User: The target is the ribosomal processing cysteine protease Prp, from the Terrabacteria group.

Target sequence: MIKVRVTKENDLVLGVKLLGHAMYANRGKDIVCSAASSIVTTTINGILSLNEEGLSYEVTKDGLTISNISSDLTIQKLINNMISLLKELEESYPANVEVK

Starting minibinder sequence: MSFEEIFEDFAETFDPEDKEIVEIFEEAAKSGDPEEFEKVIKKHKEQGLDPALTPPFEALAAIFRALS

Here is the predicted structure of the unmutated complex.
Amino acid sequence: MIKVRVTKENDLVLGVKLLGHAMYANRGKDIVCSAASSIVTTTINGILSLNEEGLSYEVTKDGLTISNISSDLTIQKLINNMISLLKELEESYPANVEVK
Amino acid sequence: MSFEEIFEDFAETFDPEDKEIVEIFEEAAKSGDPEEFEKVIKKHKEQGLDPALTPPFEALAAIFRALS
Repeated sequence: MIKVRVTKENDLVLGVKLLGHAMYANRGKDIVCSAASSIVTTTINGILSLNEEGLSYEVTKDGLTISNISSDLTIQKLINNMISLLKELEESYPANVEVK
Repeated sequence: MSFEEIFEDFAETFDPEDKEIVEIFEEAAKSGDPEEFEKVIKKHKEQGLDPALTPPFEALAAIFRALS
């Protein structure tokens, strides 16, 4: 199961933590893990292309942590879009994805 | 990791039947029109695709819109 934890304050996303498999999705048959990984890595890559200081991320053995997320409106819109897409995965695959 | 590498790895998880749709999305992404890319995704999303297939491309479309 992929567990996504969102930290917000005053309508701003401050951090996103992902626990479980595998921001570096292994080549395999787990399309749900691969989709979640692709959503997050695409969003991280895109935000850093807009602003190299737009967020920080750290890959750990337990998963991935996103922190220092810019309050810029475009970056916040993109992070919220990422969260919404992960919630769509949760809706379709509630045994495999949990977003809180 | 580049967007091409991310989506190459993602596409390898699909059955052959889904790969035709992935190619359509990849071509729409390369067209350089983020709004057209989003329309193509939405049109095919309503056709009973695997629900995991479209969200990564929706993320990419949002990024392309922001970069344009």

Expert: All structures here are computed, and the effect of each mutation is inferred from a predicted interface rather than measured.

User: What happens with valine in place of the binder's Glu58 and asparagine in place of its Ile63?

Expert: Glu58 rests on the target's Leu85, near the like-charged Glu88, while Ile63 packs against the target's Thr43, Gly46 and Leu78. The pair is predicted to be strongly deleterious, and no reliable pose emerges. Asparagine may be too polar for that largely nonpolar patch, but either mutation could be responsible. The starting design remains the reference.

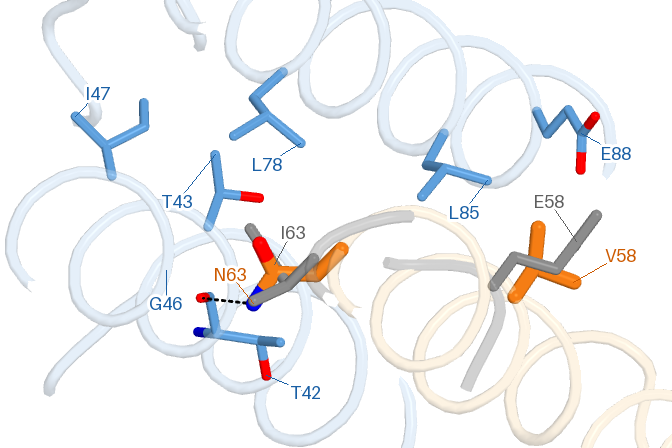
Asn63 and Val58 near the target's Thr43, Leu78 and Leu85, with old side chains gray, new ones orange and target residues blue. In every panel, a dashed line is a polar contact in that particular model; the description keeps to bonds found in a majority of the models.

User: What about asparagine in place of the binder's Ile6, with valine in place of Leu67?

Expert: Ile6 lies against the target's Ser38 and Thr41, and Leu67 against its Ser49 and Leu50. This candidate underperforms in silico and is dropped. Asn6 touches the target's Asn45 instead, and Val67 reaches only Leu50. Both mutations remove nonpolar surface, which may loosen the fit.

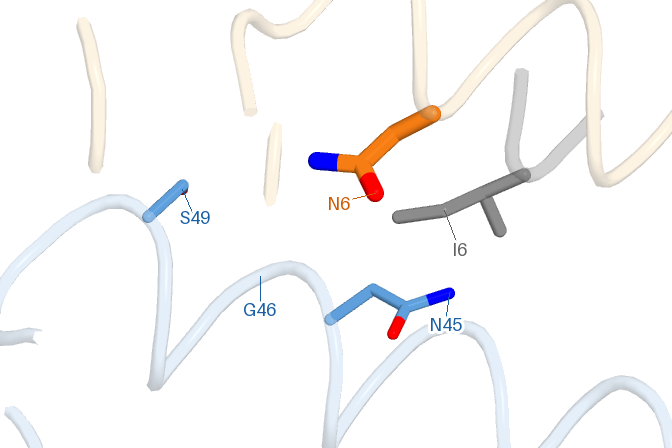
Asparagine in place of Ile6, by the target's Asn45, Gly46 and Ser49, with the old binder overlaid on the new pose.

User: The binder's Phe7 packs against the target's Thr42. How does tyrosine in its place fare?

Expert: It is predicted to be neutral, so the reference stands. Tyr7 makes no lasting target contact. Elsewhere, the binder's Thr13 gains a backbone hydrogen bond to the target's Ser34 and its Phe14 settles against Ser34 and Ser38, while its Pro56 leaves Ser38. These changes may roughly cancel.

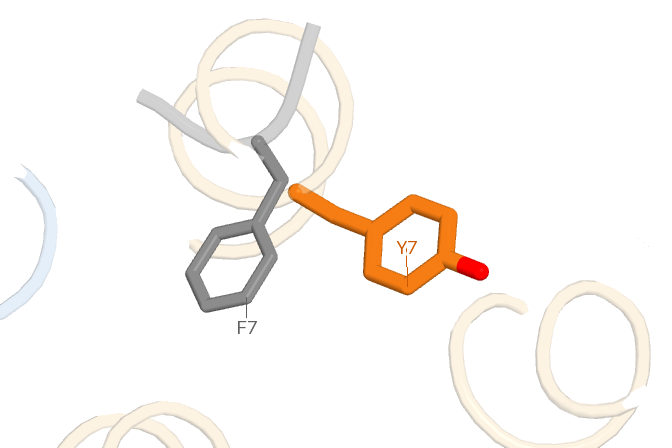
Tyrosine in place of Phe7, with the old binder overlaid on the new pose and no target residue near enough to draw.

User: And lysine in place of the binder's Glu58, by itself?

Expert: Glu58 touches the target's Leu85 and sits close to the negative charge of its Glu88. The swap is computed to be highly unfavorable and is discarded. Yet Lys58 keeps the Leu85 contact and forms a salt bridge with Glu88, and the binder's Asp50 gains contact with the target's Ile31. The contacts do not explain the loss: an attractive charge pair is no guarantee of a better design.

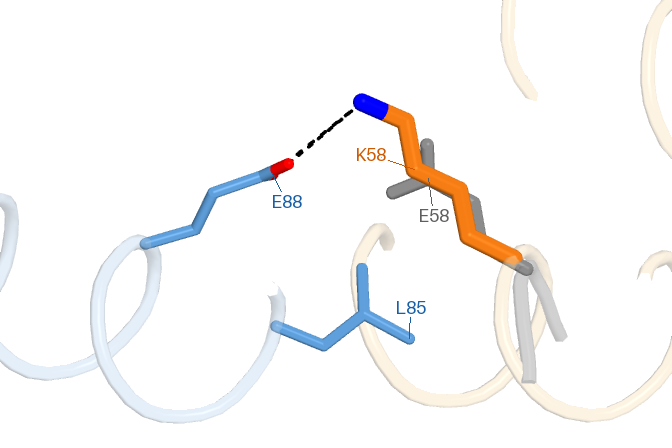
Lysine in place of Glu58, beside the target's Leu85 and Glu88.

User: The binder's Lys45 forms a salt bridge with the target's Glu88. What does arginine in its place do?

Expert: It is predicted to be very harmful, leaving no trustworthy pose, so lysine stays. The charge is unchanged, which suggests that arginine's broader, flatter tip fits poorly here.

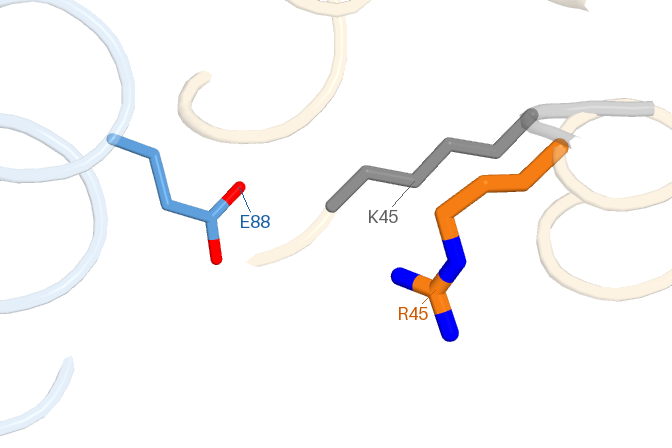
Arginine in place of Lys45, near the target's Glu88, with the variant overlaid on the reference pose.

User: Suppose the binder has aspartate in place of Glu58 and isoleucine in place of Ala59.

Expert: Glu58 leans on the target's Leu85, and Ala59 on its Ile39. The candidate underperforms badly in silico, with no dependable placement, and is rejected. Aspartate offers less chain to lay against a leucine, and isoleucine may crowd a space suited to a methyl group. Their effects cannot be separated.

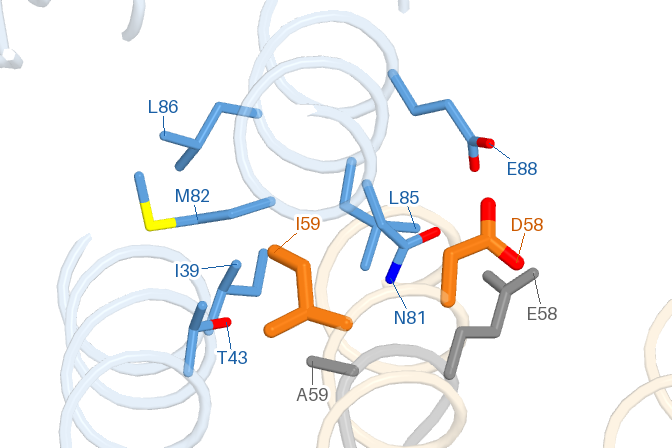
Asp58 and Ile59 overlaid on the reference pose, near the target's Ile39, Thr43, Leu85 and Glu88.

User: How about glycine in place of the binder's Ala52, plus asparagine in place of Leu60?

Expert: Ala52 nestles against the target's Ile31 and Tyr93, and Leu60 covers its Thr42. Together the mutations are predicted to be severely deleterious, and neither is kept. The complex is too uncertain to read contacts from. Both remove nonpolar packing, and glycine also tends to destabilize helices, so either could contribute.

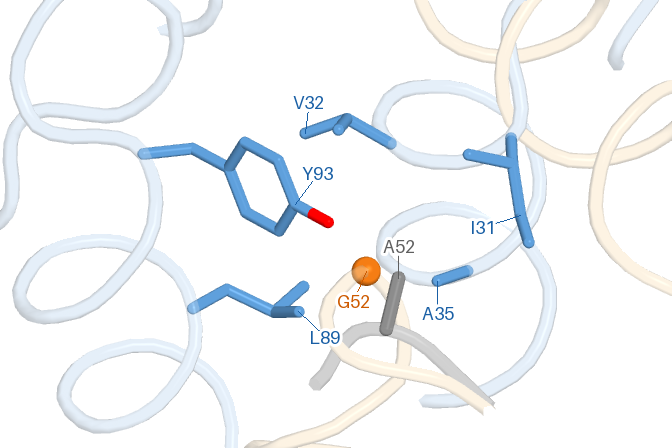
Glycine in place of Ala52, overlaid on the reference pose near the target's Ile31, Ala35 and Tyr93.

User: The binder's Ala62 only grazes the target's Leu78 and Asn81. What follows from lysine in its place?

Expert: A large loss is predicted: the mutation is deleterious and yields no credible pose. Alanine stays. A light contact need not mean spare room, and a long, charged side chain may be hard to accommodate beside Leu78.

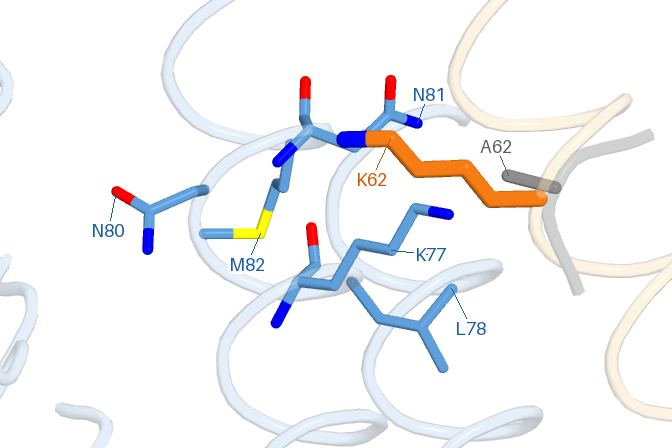
Lysine in place of Ala62, overlaid on the reference pose near the target's Lys77, Leu78 and Asn81.

User: What if the only mutation is leucine in place of the binder's Ala59?

Expert: Ala59 sits against the target's Ile39. Leucine is computed to be strongly unfavorable, with no well-defined complex, and is set aside. As with the earlier isoleucine, the likely trouble is bulk, since a larger side chain could hold the binder's helix away from the target.

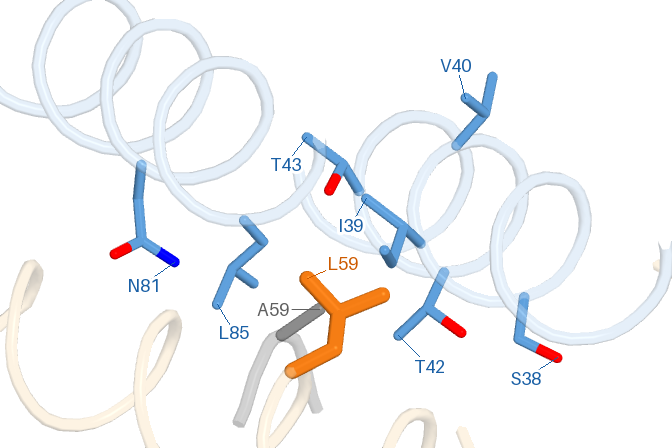
Leucine in place of Ala59, among the target's Ile39, Thr42, Thr43 and Leu85.

User: And glutamine in place of the binder's Ala52, which touches the target's Ile31 and Tyr93?

Expert: This is predicted to be very harmful, and the reference is unchanged. No reliable pose forms. Glutamine is probably too large and polar for the nook, and with the earlier glycine candidate it points to alanine as a good fit.

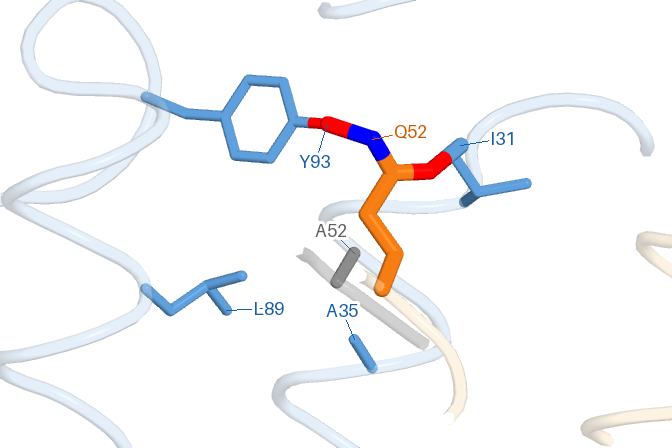
Glutamine in place of Ala52, near the target's Ile31, Ala35, Leu89 and Tyr93.

User: What comes of lysine in place of the binder's Pro51?

Expert: Pro51 lies in a loop, against the target's Ser92 and Tyr93. The mutation is predicted to be beneficial, and this candidate becomes the reference. Lys51 retains the Ser92 contact. The binder's Phe14 gains packing on the target's Ser34 and Ser38, while its Pro56 loses Ser38. A more flexible loop may let the binder settle better, though similar shifts accompanied Tyr7 without benefit.

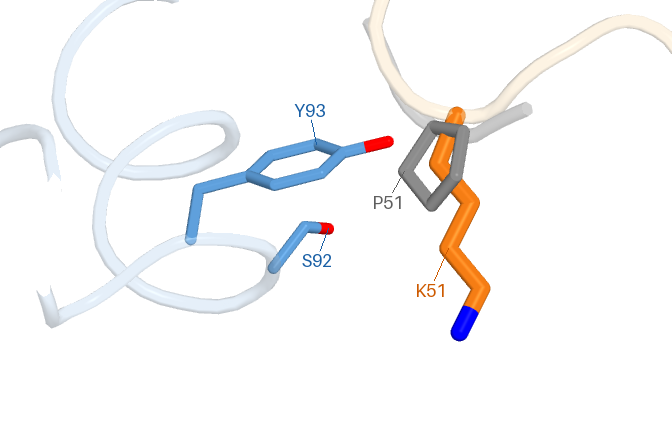
Lysine in place of Pro51, beside the target's Ser92 and Tyr93.

User: With Lys51 carried forward, what about glutamate in place of the binder's Asp50 and alanine in place of Pro56?

Expert: Asp50 hydrogen-bonds to the target's Tyr93, and Pro56 packs against its Ala35 and Ile39. The combination falls far short, underperforming the reference in silico without a dependable pose, and is not adopted. A disturbed hydrogen bond or lost packing could each account for that.

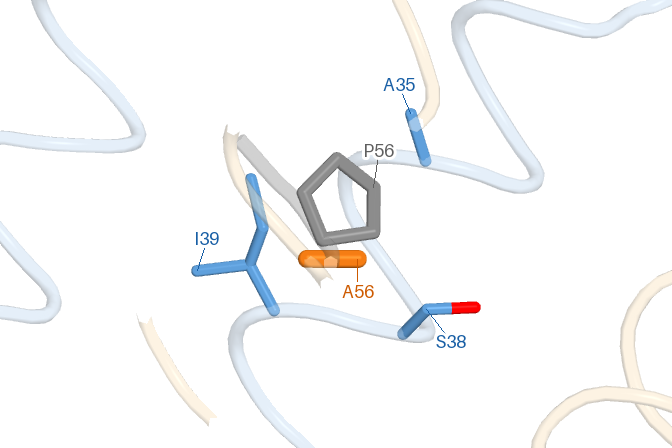
Alanine in place of Pro56, near the target's Ala35, Ser38 and Ile39.

User: What does glutamate in place of the binder's Asp50 do alone?

Expert: Asp50 supplies that hydrogen bond to the target's Tyr93. Its replacement is computed to be highly unfavorable, so aspartate stays. Glu50 holds no stable target contact, and the binder's Met1 loses the target's Asn45 and Ser49. New contacts from the binder's Asp18 to the target's Ser34, and from its Ile21 to Ile31, do not compensate. The extra methylene probably misplaces the carboxylate, and this mutation could suffice to explain the previous result.

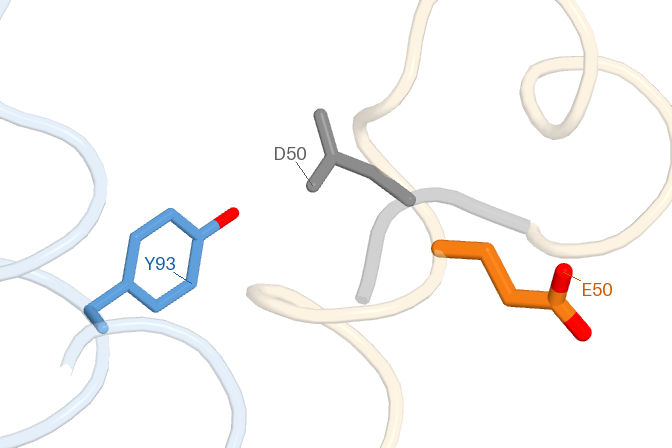
Glutamate in place of Asp50, shown with the target's Tyr93.

User: How does the binder fare with threonine in place of Phe10 and methionine in place of Glu58?

Expert: Phe10 now rests on the target's Ser38, and Glu58 on its Leu85. The pair is predicted to be severely deleterious, gives no credible complex and is dropped. Losing the aromatic ring may leave a gap, but every candidate replacing Glu58 has fared poorly, so the cause is unresolved.

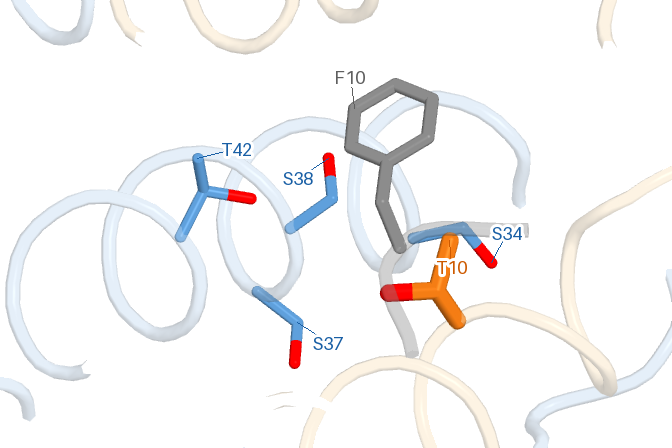
Threonine in place of Phe10, overlaid on the reference pose near the target's Ser34, Ser37 and Ser38.

User: The binder's Pro55 contacts the target's Ile39 and Leu85. What about leucine in its place?

Expert: Leucine is predicted to be harmless but no improvement, so proline remains. Leu55 packs against the target's Glu88 and Leu89 instead. The binder's Lys51 gains a salt bridge to Glu88 and its Pro56 regains the target's Ser38, while its Phe10 leaves Ser38 and its Ala52 loses a backbone hydrogen bond to the target's Tyr93. It looks like an even trade.

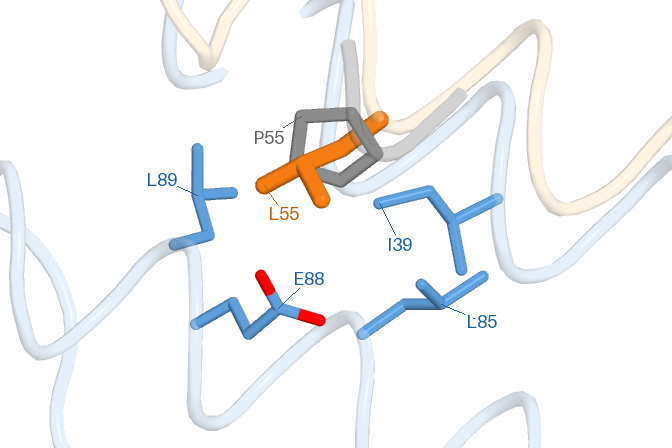
Leucine in place of Pro55, near the target's Ile39, Leu85, Glu88 and Leu89.

User: And isoleucine in place of the binder's Thr13?

Expert: Thr13 packs against the target's Ser34 and Ser38, with a backbone hydrogen bond to Ser34. This candidate underperforms by a wide margin in silico and is discarded. The pose shifts, and Ile13 finds no consistent contact. The binder's Phe14 loses both serines, and its Ala52 loses the hydrogen bond to the target's Tyr93. A smaller, polar side chain seems to suit this serine-lined surface better.

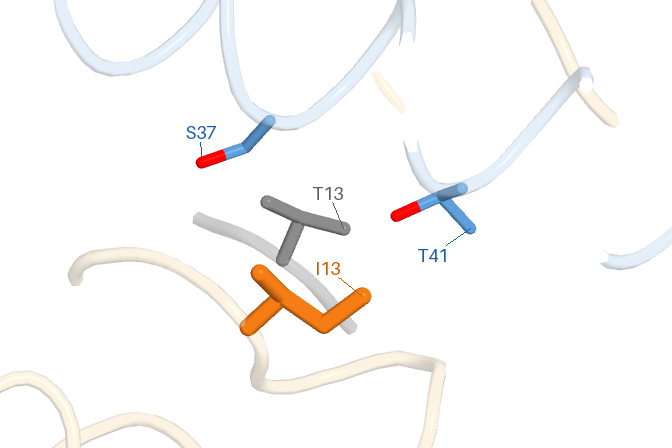
Isoleucine in place of Thr13, near the target's Ser37 and Thr41, with the old binder overlaid on the new pose.

User: What happens with glutamine in place of the binder's Val22 and alanine in place of Pro56?

Expert: Val22 has no regular contact with the target, whereas Pro56 touches its Ala35 and Ile39. The pair is predicted to be helpful, and both mutations enter the reference. Gln22 also stays off the target, Ala56 touches only Ala35, and the binder's Ala52 loses its backbone hydrogen bond to the target's Tyr93. These contacts do not explain the gain. Alanine may favor the binder's helix, but neither mutation is tested alone.

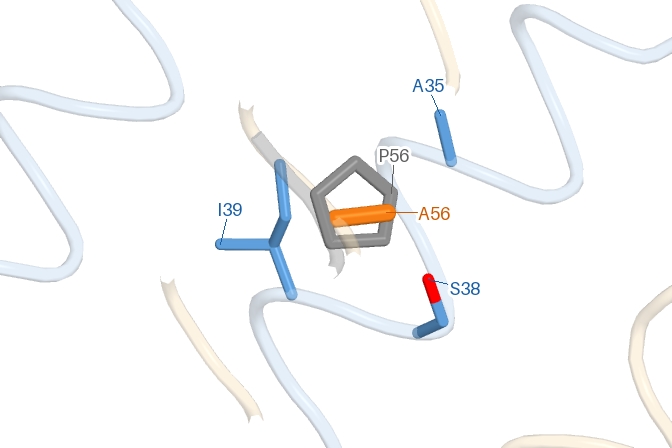
Alanine in place of Pro56, beside the target's Ala35, Ser38 and Ile39.

User: What about isoleucine in place of the binder's Phe3, with valine in place of Ile63?

Expert: In this reference Phe3 makes no sustained target contact, while Ile63 packs against the target's Thr42, Thr43, Gly46 and Leu78. The result is predicted to be neutral, and neither mutation is retained. Ile3 likewise stays clear, and Val63 keeps only Thr42 and Gly46. Position 63 appears to tolerate a smaller side chain that is still nonpolar.

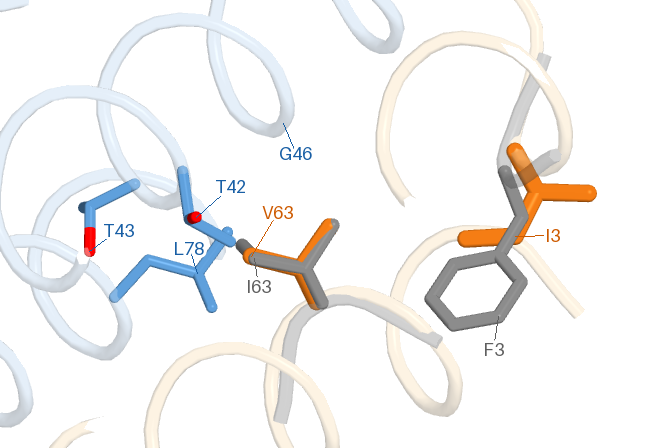
Ile3 and Val63, shown with the target's Thr42, Thr43, Gly46 and Leu78.

User: Which design is best overall, and what does this target want from a binder?

Expert: The best carries glutamine in place of Val22, lysine in place of Pro51 and alanine in place of Pro56. It outperforms the starting design in silico and has a confidently predicted interface.

Final sequence: MSFEEIFEDFAETFDPEDKEIQEIFEEAAKSGDPEEFEKVIKKHKEQGLDKALTPAFEALAAIFRALS

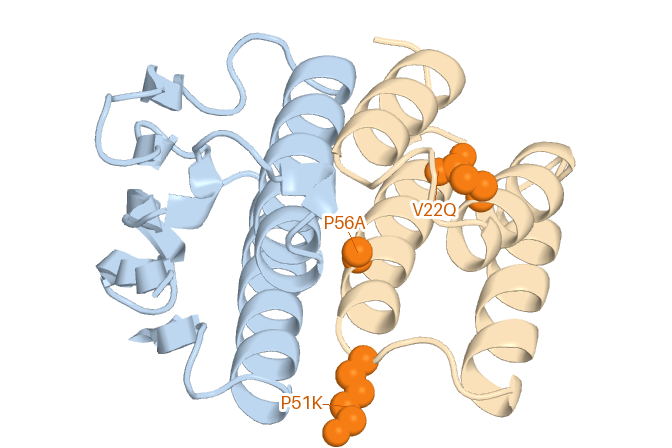
The whole final complex, with the target pale blue, the binder pale orange and the mutated side chains as orange spheres.

The predictions favor a close, mostly nonpolar fit from the binder's fourth helix. Small residues suit its tight spots: Ala52 against the target's Ile31 and Tyr93, Ala56 against Ala35, Ala59 against Ile39, and Ala62 near Leu78. Larger hydrophobic residues appear to suit binder positions 60, 63 and 67, which cover the target's Thr42, Thr43, Gly46, Leu50 and Leu78, though that evidence comes from paired mutations. Position 55 accepts proline or leucine.

Around that helix, the predictions favor the binder's Asp50 bonding to the target's Tyr93, and lysine over proline at binder position 51. The binder's Thr13, flanked by Phe10 and Phe14, holds the target's Ser34 and Ser38 surface. Near the target's Glu88, the binder's Lys45 and Glu58 are preferred, despite the latter's like charge.

They disfavor added bulk at binder positions 52, 59 and 62, isoleucine at 13, charge reversal at 58, and even the conservative swaps to arginine at 45 or glutamate at 50.